Scientist: A tryptophan sits on a strand at this site, a little before a pair of glycines. The target is a Nonomuraea protein of peptidase inhibitor family I36, and the design is an 85-residue minibinder.

Target sequence: MRLSTILRHAAIVGTAGLTLSIVGAGGASASASADKTLSGSCSSDPKGYSGSARYYYNSAGGDVFTKFTYTIGGRAGSKTDVAIDVYSDKNNAVDKWHGGWGTDSAKVGTKSTTVHIISPAKDKVYVKFWVRWDLPGLDPTCSFQTKRI

Starting binder sequence: QKRVRLRITVEAEVDGKKVRVPRPIEVEKGKPNDGPFYMGDDDDNDIEVAIRFDKDNKVESAKVKANGKEVKAKVTSEYLEEKDQ

Predicted starting complex, target first:
């Protein structure tokens, strides 16, 4: 298939370079809005047991979360849990869950993960982080919620 | 309001290998819940689960994608504990 026009570059191949330059910057480009972020942290006893996270989103008809990055400090046994969940804050009802990410095999250090979780633009939205360290004896935990967006 | 902590287990075949990915979640007791879960494992597989829980917190329906492709999978829930929240 040959596309000879100036207007569409999504599938154009082999068109004269002058024609391409007129159309190629055109409107179907993947939107380049810089991601916004939310973040927070928490700690537990004993000292050094900490969790922190940063959540990346954009506002395209809703709040669209695309990436979570989190960091776990301390020591982590093989069944250490992390849960990250997106909620709408509902003043007169139970908060609405929109989705999340998690693992039962979290490790100390930093991990990033890709998601696609959409919350309504008109809602007051927050992200909740929770970690439980798998240790001999009692398992420390900590959690935090972000500010509302 | 009470929340229950569940372990969700996804067992699927990814690129000819079987993958089992457990994940804890907390959901409201006594009400249906739905939404996407994302689960990571040590093999860097990305598991997306669109899941609906019934009012007893059992899996009512689920659709699973592994690395962007829909796959057959077994999705189960295991009750861990109940929390007052």
């Amino acid at each position: 298939m040959r596309l000879s026009t100036i207007l569409r570059h999504a599938a154009i191949v082999g068109t004269a370079g002058l024609t391409l330059s007129i159309v190629g910057a055109g409107g179907a480009s993947a939107s380049a809005s810089a991601d916004k972020t939310l973040s927070g942290s928490c700690s537990s006893d004993p000292k050094g047991y900490s969790g922190s996270a940063r959540y990346y989103y954009n506002s395209a008809g809703g709040d669209v979360f695309t990436k979570f990055t989190y960091t776990i400090g301390g020591r982590a046994g093989s069944k250490t849990d992390v849960a990250i969940d997106v909620y709408s804050d509902k003043n007169n009802a139970v908060d609405k869950w929109h989705g999340g990410w998690g693992t039962d095999s979290a490790k100390v250090g930093t991990k990033s993960t890709t998601v696609h979780i959409i919350s309504p633009a008109k809602d007051k939205v927050y992200v909740k982080f929770w970690v439980r360290w798998d240790l001999p004896g009692l398992d420390p935990t900590c959690s935090f919620q972000t500010k509302r967006i | 309001q009470k929340r229950v902590r569940l372990r969700i287990t996804v067992e699927a075949e990814v690129d000819g290998k079987k993958v089992r990915v457990p994940r804890p979640i907390e959901v409201e007791k006594g009400k249906p819940n739905d939404g996407p879960f994302y689960m990571g494992d040590d093999d860097d597989n990305d598991i997306e689960v669109a899941i609906r829980f019934d009012k007893d917190n059992k899996v009512e329906s689920a659709k699973v994608k592994a690395n962007g492709k829909e796959v057959k999978a077994k999705v189960t829930s295991e009750y861990l504990e109940e929390k007052d929240q």

Colleague: Every structure and outcome we discuss is computed, and none comes from an assay.

Scientist: Binder P36 rests against target G99 and makes a backbone hydrogen bond with G100, while binder D42 forms a salt bridge with target K107. What do P36E and D42I do together?

Colleague: That variant comes out behind the start in the prediction, with no reliable placement on the target. Isoleucine cannot form the salt bridge, and losing proline may loosen the strand, but either mutation could be responsible.

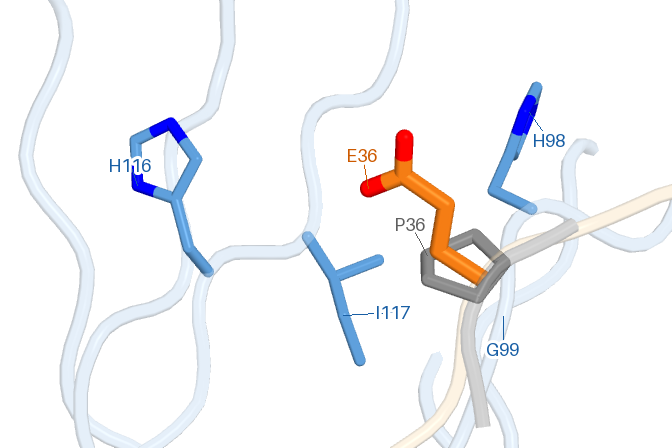
P36E is overlaid on the earlier pose near target G99 and H116, with the old side chain gray, the new one orange and target residues blue. Only one of the repeated predictions is pictured each time, with dashes for its possible hydrogen bonds; the text goes by what most predictions agree on, which may be fewer bonds.

Scientist: Binder R23 pairs with target D85, hydrogen-bonds to the W101 backbone and lies against W101 and G102. What about R23E?

Colleague: It falls far behind in the prediction, and its pose is uncertain. Reversing the charge probably turns attraction to target D85 into repulsion.

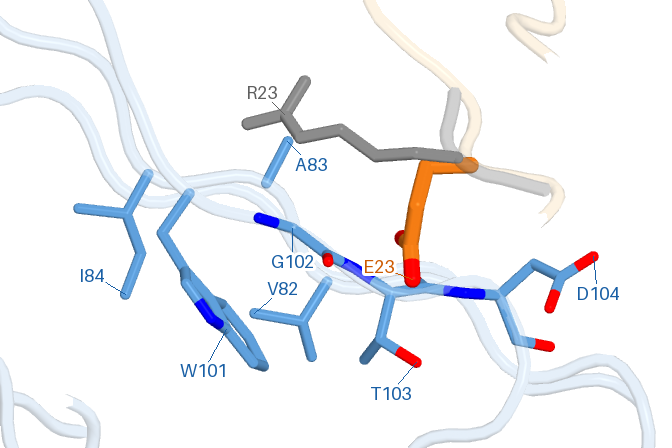
R23E is overlaid on the earlier pose beside target W101 and G102.

Scientist: And Y38N? The binder's tyrosine pairs its backbone with target G100 and G102, contacts W101, V115 and I117, and hydrogen-bonds to the H116 backbone.

Colleague: The prediction puts it behind the start. No dependable pose emerges, but asparagine is likely too small and polar to cover that hydrophobic patch.

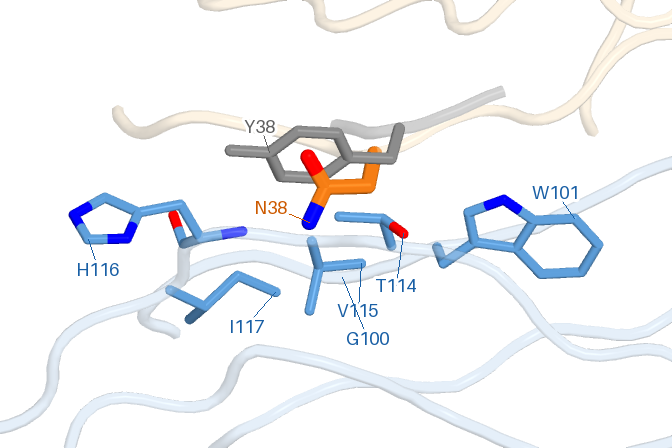
Y38N is overlaid on the earlier pose among target W101, V115 and I117.

Scientist: P22, in the binder's second strand, leans on target D104. How does P22S fare?

Colleague: It comes out far ahead in the prediction and becomes the running best. S22 hydrogen-bonds to target D104 through both backbone and side chain, and binder R7 gains a salt bridge with target D81. Serine offers a backbone NH and a hydroxyl that proline lacks, which probably explains the gain.

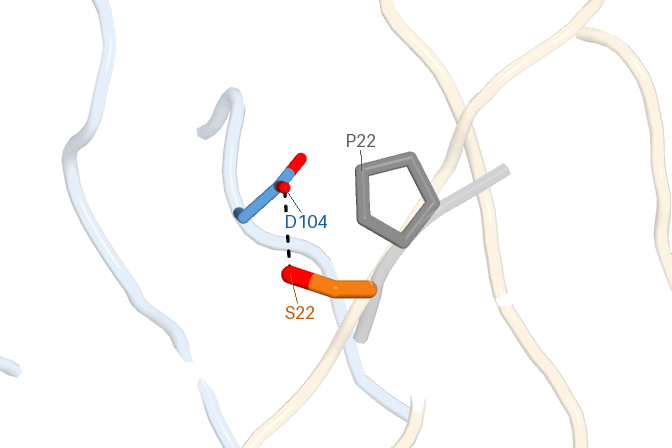
P22S is shown beside target D104.

Scientist: D41, in the binder's third strand, only grazes target S105. What happens with D41N?

Colleague: It trails the running best in the prediction. N41 brushes target T103 and S105, while backbone hydrogen bonds disappear from binder S22, E26 and D42 to target D104, Y87 and S105, respectively. The cost seems indirect.

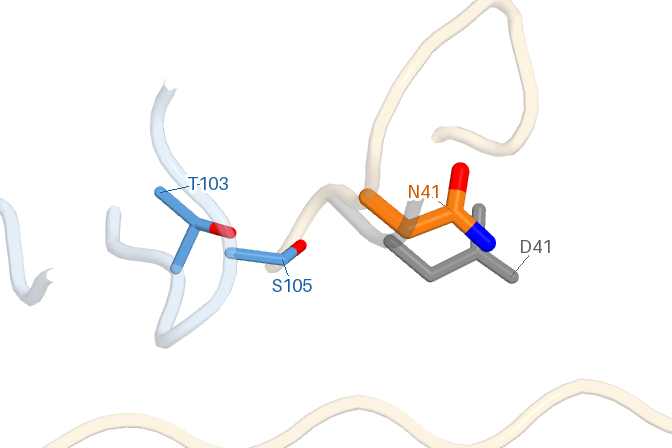
D41N is shown near target T103 and S105.

Scientist: Suppose D41N comes with F37Y, where the binder's phenylalanine lies against target W97, that tryptophan before the glycines?

Colleague: The pair also comes out behind. Y37 still meets W97 and N41 stays peripheral, but binder I25 loses target W97 and binder E26 loses its bond to target Y87. Since D41N trails by itself, the tyrosine's share is unclear.

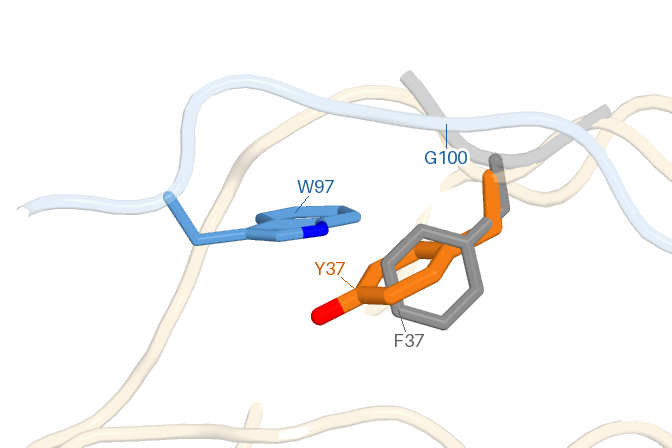
F37Y is shown with target W97 and G100.

Scientist: What about R20H with Y38F? Binder R20 has no lasting target contact, while Y38 covers the hydrophobic patch and bonds to target H116.

Colleague: This variant lands behind in the prediction. H20 stays unengaged. F38 keeps the backbone pairing and the patch but loses the H116 hydrogen bond, and binder N33 leaves target W97. The missing hydroxyl is a plausible cause, though it isn't isolated.

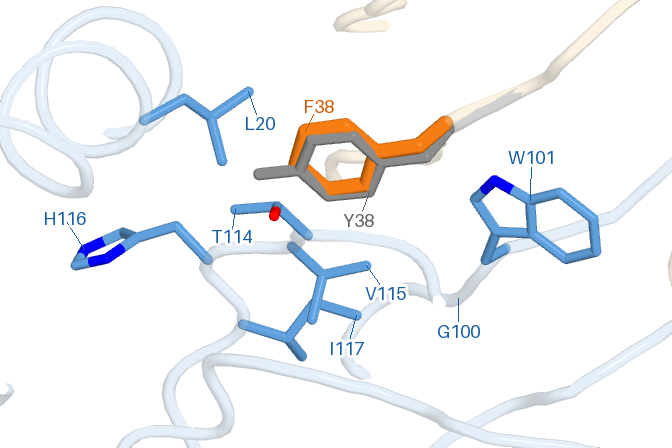
Y38F is shown near target W101, V115, H116 and I117, with the old binder overlaid on the new pose.

Scientist: I25, in the binder's second strand, also touches target W97. Does I25L change anything?

Colleague: It comes out about level, so the running best keeps isoleucine. L25 maintains the contact, although binder E26 loses its bond to target Y87. The tryptophan seems to accept either aliphatic shape.

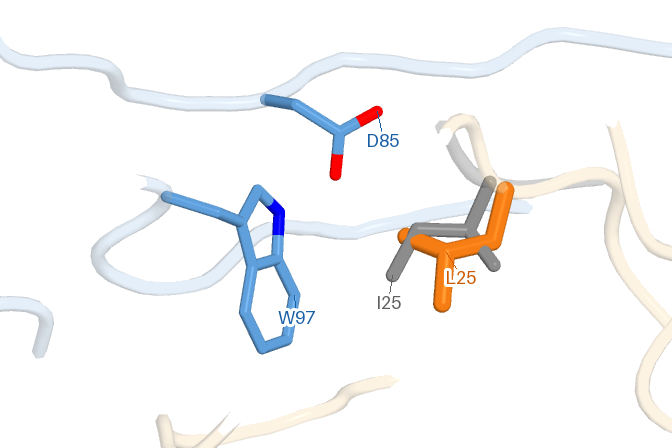
I25L is shown with target D85 and W97.

Scientist: D44, in the binder's fourth strand, forms a salt bridge with target K111. How does D44A do?

Colleague: It drops behind in the prediction. Alanine makes no consistent contact, and binder S22, N33 and D42 lose interactions too. Binder Q85 picks up target V94 and D95, apparently too little to offset the missing charge pair and those losses.

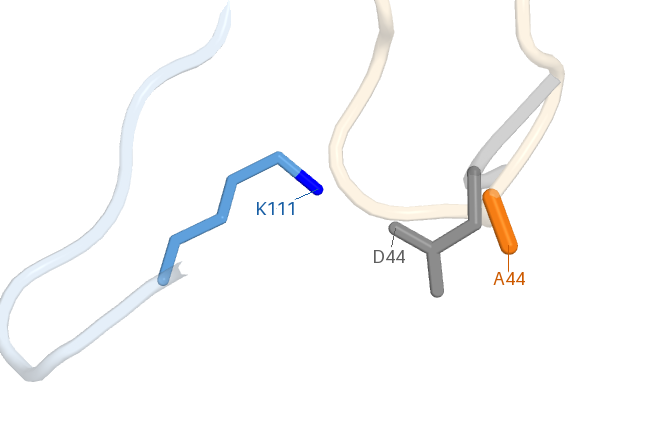
D44A is shown beside target K111.

Scientist: Back at binder F37, against target W97, what does F37L do?

Colleague: It moves ahead in the prediction and joins S22 in the running best. Leucine still contacts W97, and the pose shifts, bringing binder K83 near target K128 despite their like charges. A smaller side chain may let the binder settle better, though the contacts alone don't explain the gain.

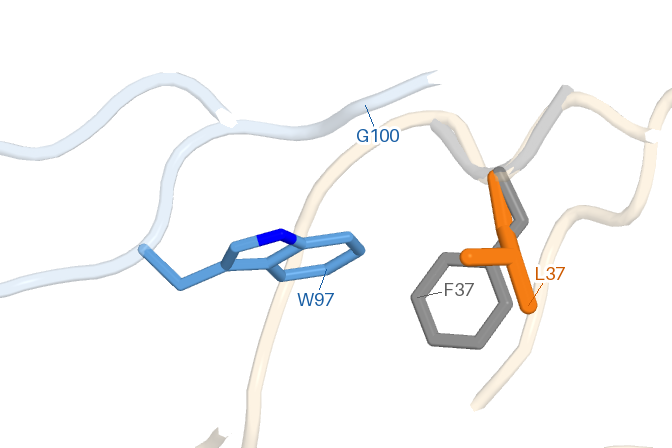
F37L is shown with target W97 and G100.

Scientist: Take R3V with I25V. R3, in the binder's first strand, touches target V94 and sits near the positive K128, while binder I25 meets target W97.

Colleague: Together they come out ahead, and both enter the running best. The pose shifts again: V3 only skims target V94, and V25 keeps target W97. Binder R23 loses a bond to the target G100 backbone, and binder P24 leaves target D81. Relieving repulsion with K128 may help, but neither mutation can take sole credit.

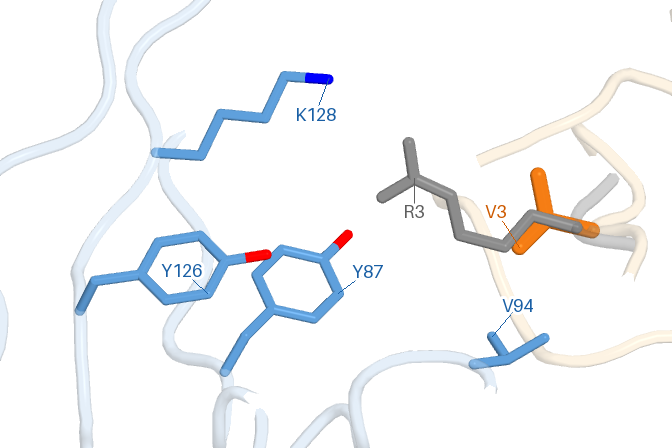
R3V is shown near target V94 and K128.

Scientist: E28, in the binder's second strand, rests on target V94. What about E28I?

Colleague: The prediction places it behind. I28 still touches V94, and binder V3 and N33 gain contacts, but binder R5 leaves target W130 and binder I51 leaves target W97. Those losses may matter, since the local contact doesn't explain the result.

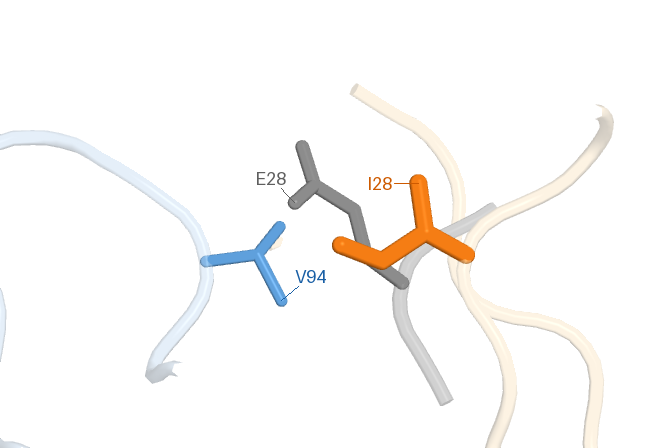
E28I is shown beside target V94.

Scientist: G35, in the binder's third strand, hardly reaches target W97 and H98. And G35V?

Colleague: It finishes roughly even and isn't kept. Valine lies against target W97, H98 and G99, but contacts fade from binder R5, P36 and Y38 to target W130, G99 and G100, respectively. Gains and losses may cancel.

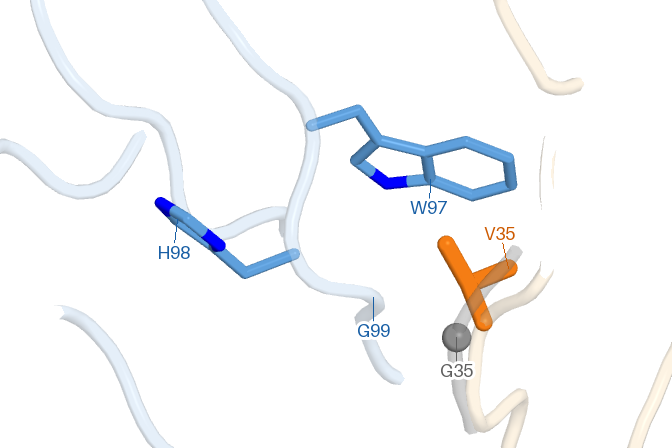
G35V is shown with target W97, H98 and G99.

Scientist: E26, in the binder's second strand, has a salt bridge with target K128. What follows from E26K?

Colleague: That variant slips behind in the prediction. K26 makes a backbone hydrogen bond to target Y87, but puts a positive charge beside K128, and binder R5, P36 and I51 lose contacts. Trading attraction for repulsion is the likely cost.

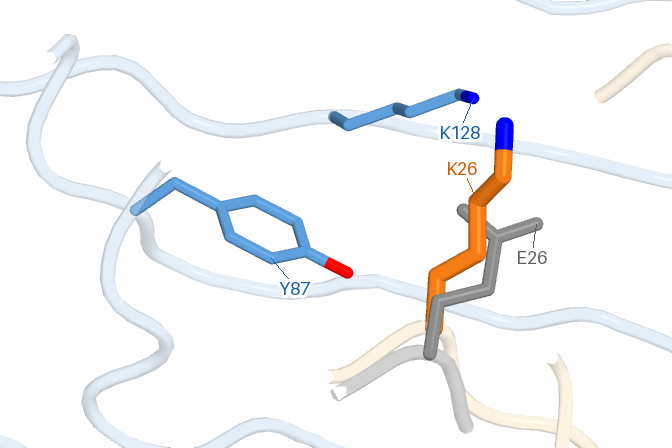
E26K is shown with target Y87 and K128.

Scientist: Binder D41 still just grazes target S105. How about D41L?

Colleague: It comes out about level, so aspartate stays. Leucine is equally peripheral. Binder D46 gains a hydrogen bond to target W101, while binder D42 loses one to target S105. The charge at 41 thus seems dispensable here, and its loss alone is a poor explanation for D41N.

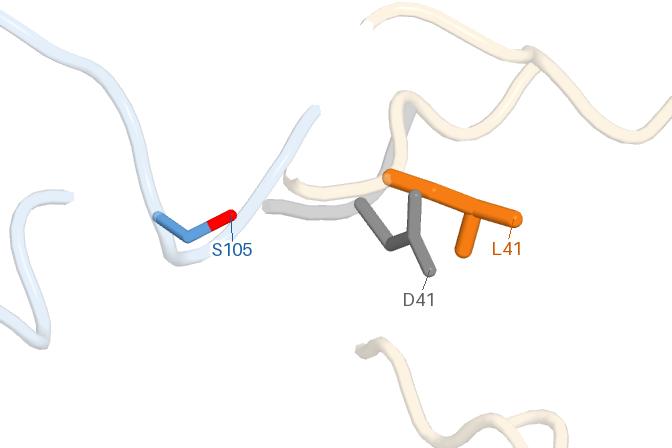
D41L is shown beside target S105.

Scientist: And V21N with L37Y? Binder V21 lightly brushes target D104, and binder L37 sits against target W97.

Colleague: They come out behind in the prediction. N21 hydrogen-bonds to target T103 and the D104 backbone, and Y37 keeps W97. However, binder V25 leaves W97, and binder G40 and D42 lose backbone bonds to target G102 and S105. The larger ring may displace residue 25, which loses W97 in both Y37 variants, but neither isolates the tyrosine.

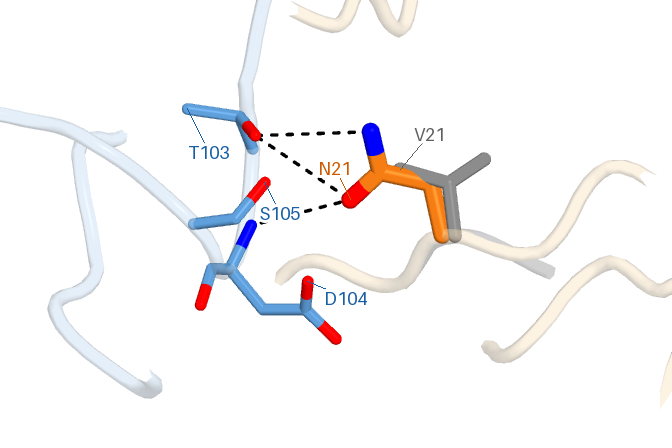
V21N is shown near target T103, D104 and S105.

Scientist: Which design is best overall?

Colleague: The one carrying R3V, P22S, I25V and F37L. It comes out far ahead of the start in the prediction, with a confidently modelled interface.

Final binder sequence: QKVVRLRITVEAEVDGKKVRVSRPVEVEKGKPNDGPLYMGDDDDNDIEVAIRFDKDNKVESAKVKANGKEVKAKVTSEYLEEKDQ

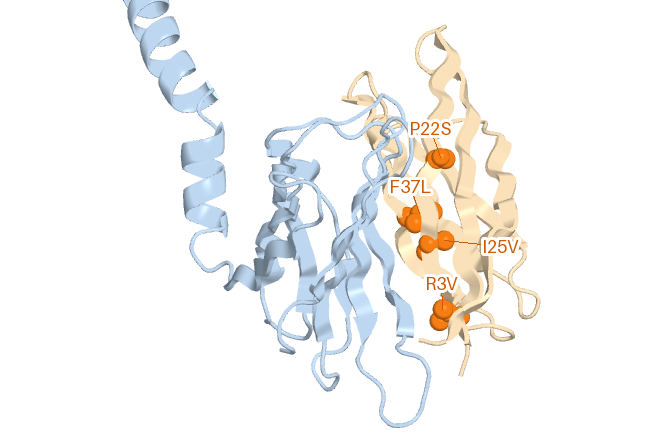
The final complex shows the target in pale blue and the binder in pale orange, with side chains that differ from the start as orange spheres.

Scientist: So what does this target want from a binder?

Colleague: The predictions favor backbone pairing, with binder P36, Y38 and G40 along target G100 and G102, and serine rather than proline at 22 to bond with target D104. At binder position 38 they favor tyrosine, whose ring covers target W101, V115 and I117 while its hydroxyl reaches the H116 backbone. Against target W97, they prefer leucine to phenylalanine at 37 and accept aliphatic side chains at 25.

Around that core they favor complementary charges, above all binder R23 with target D85, then binder E26 with target K128 and binder D44 with target K111. Binder R7 and D42 also pair with target D81 and K107, though neither is varied alone. The predictions argue against breaking these pairs, adding positive charge near target K128, or putting a small polar residue at binder position 38. Extra local contacts need not improve predicted binding when others are lost elsewhere.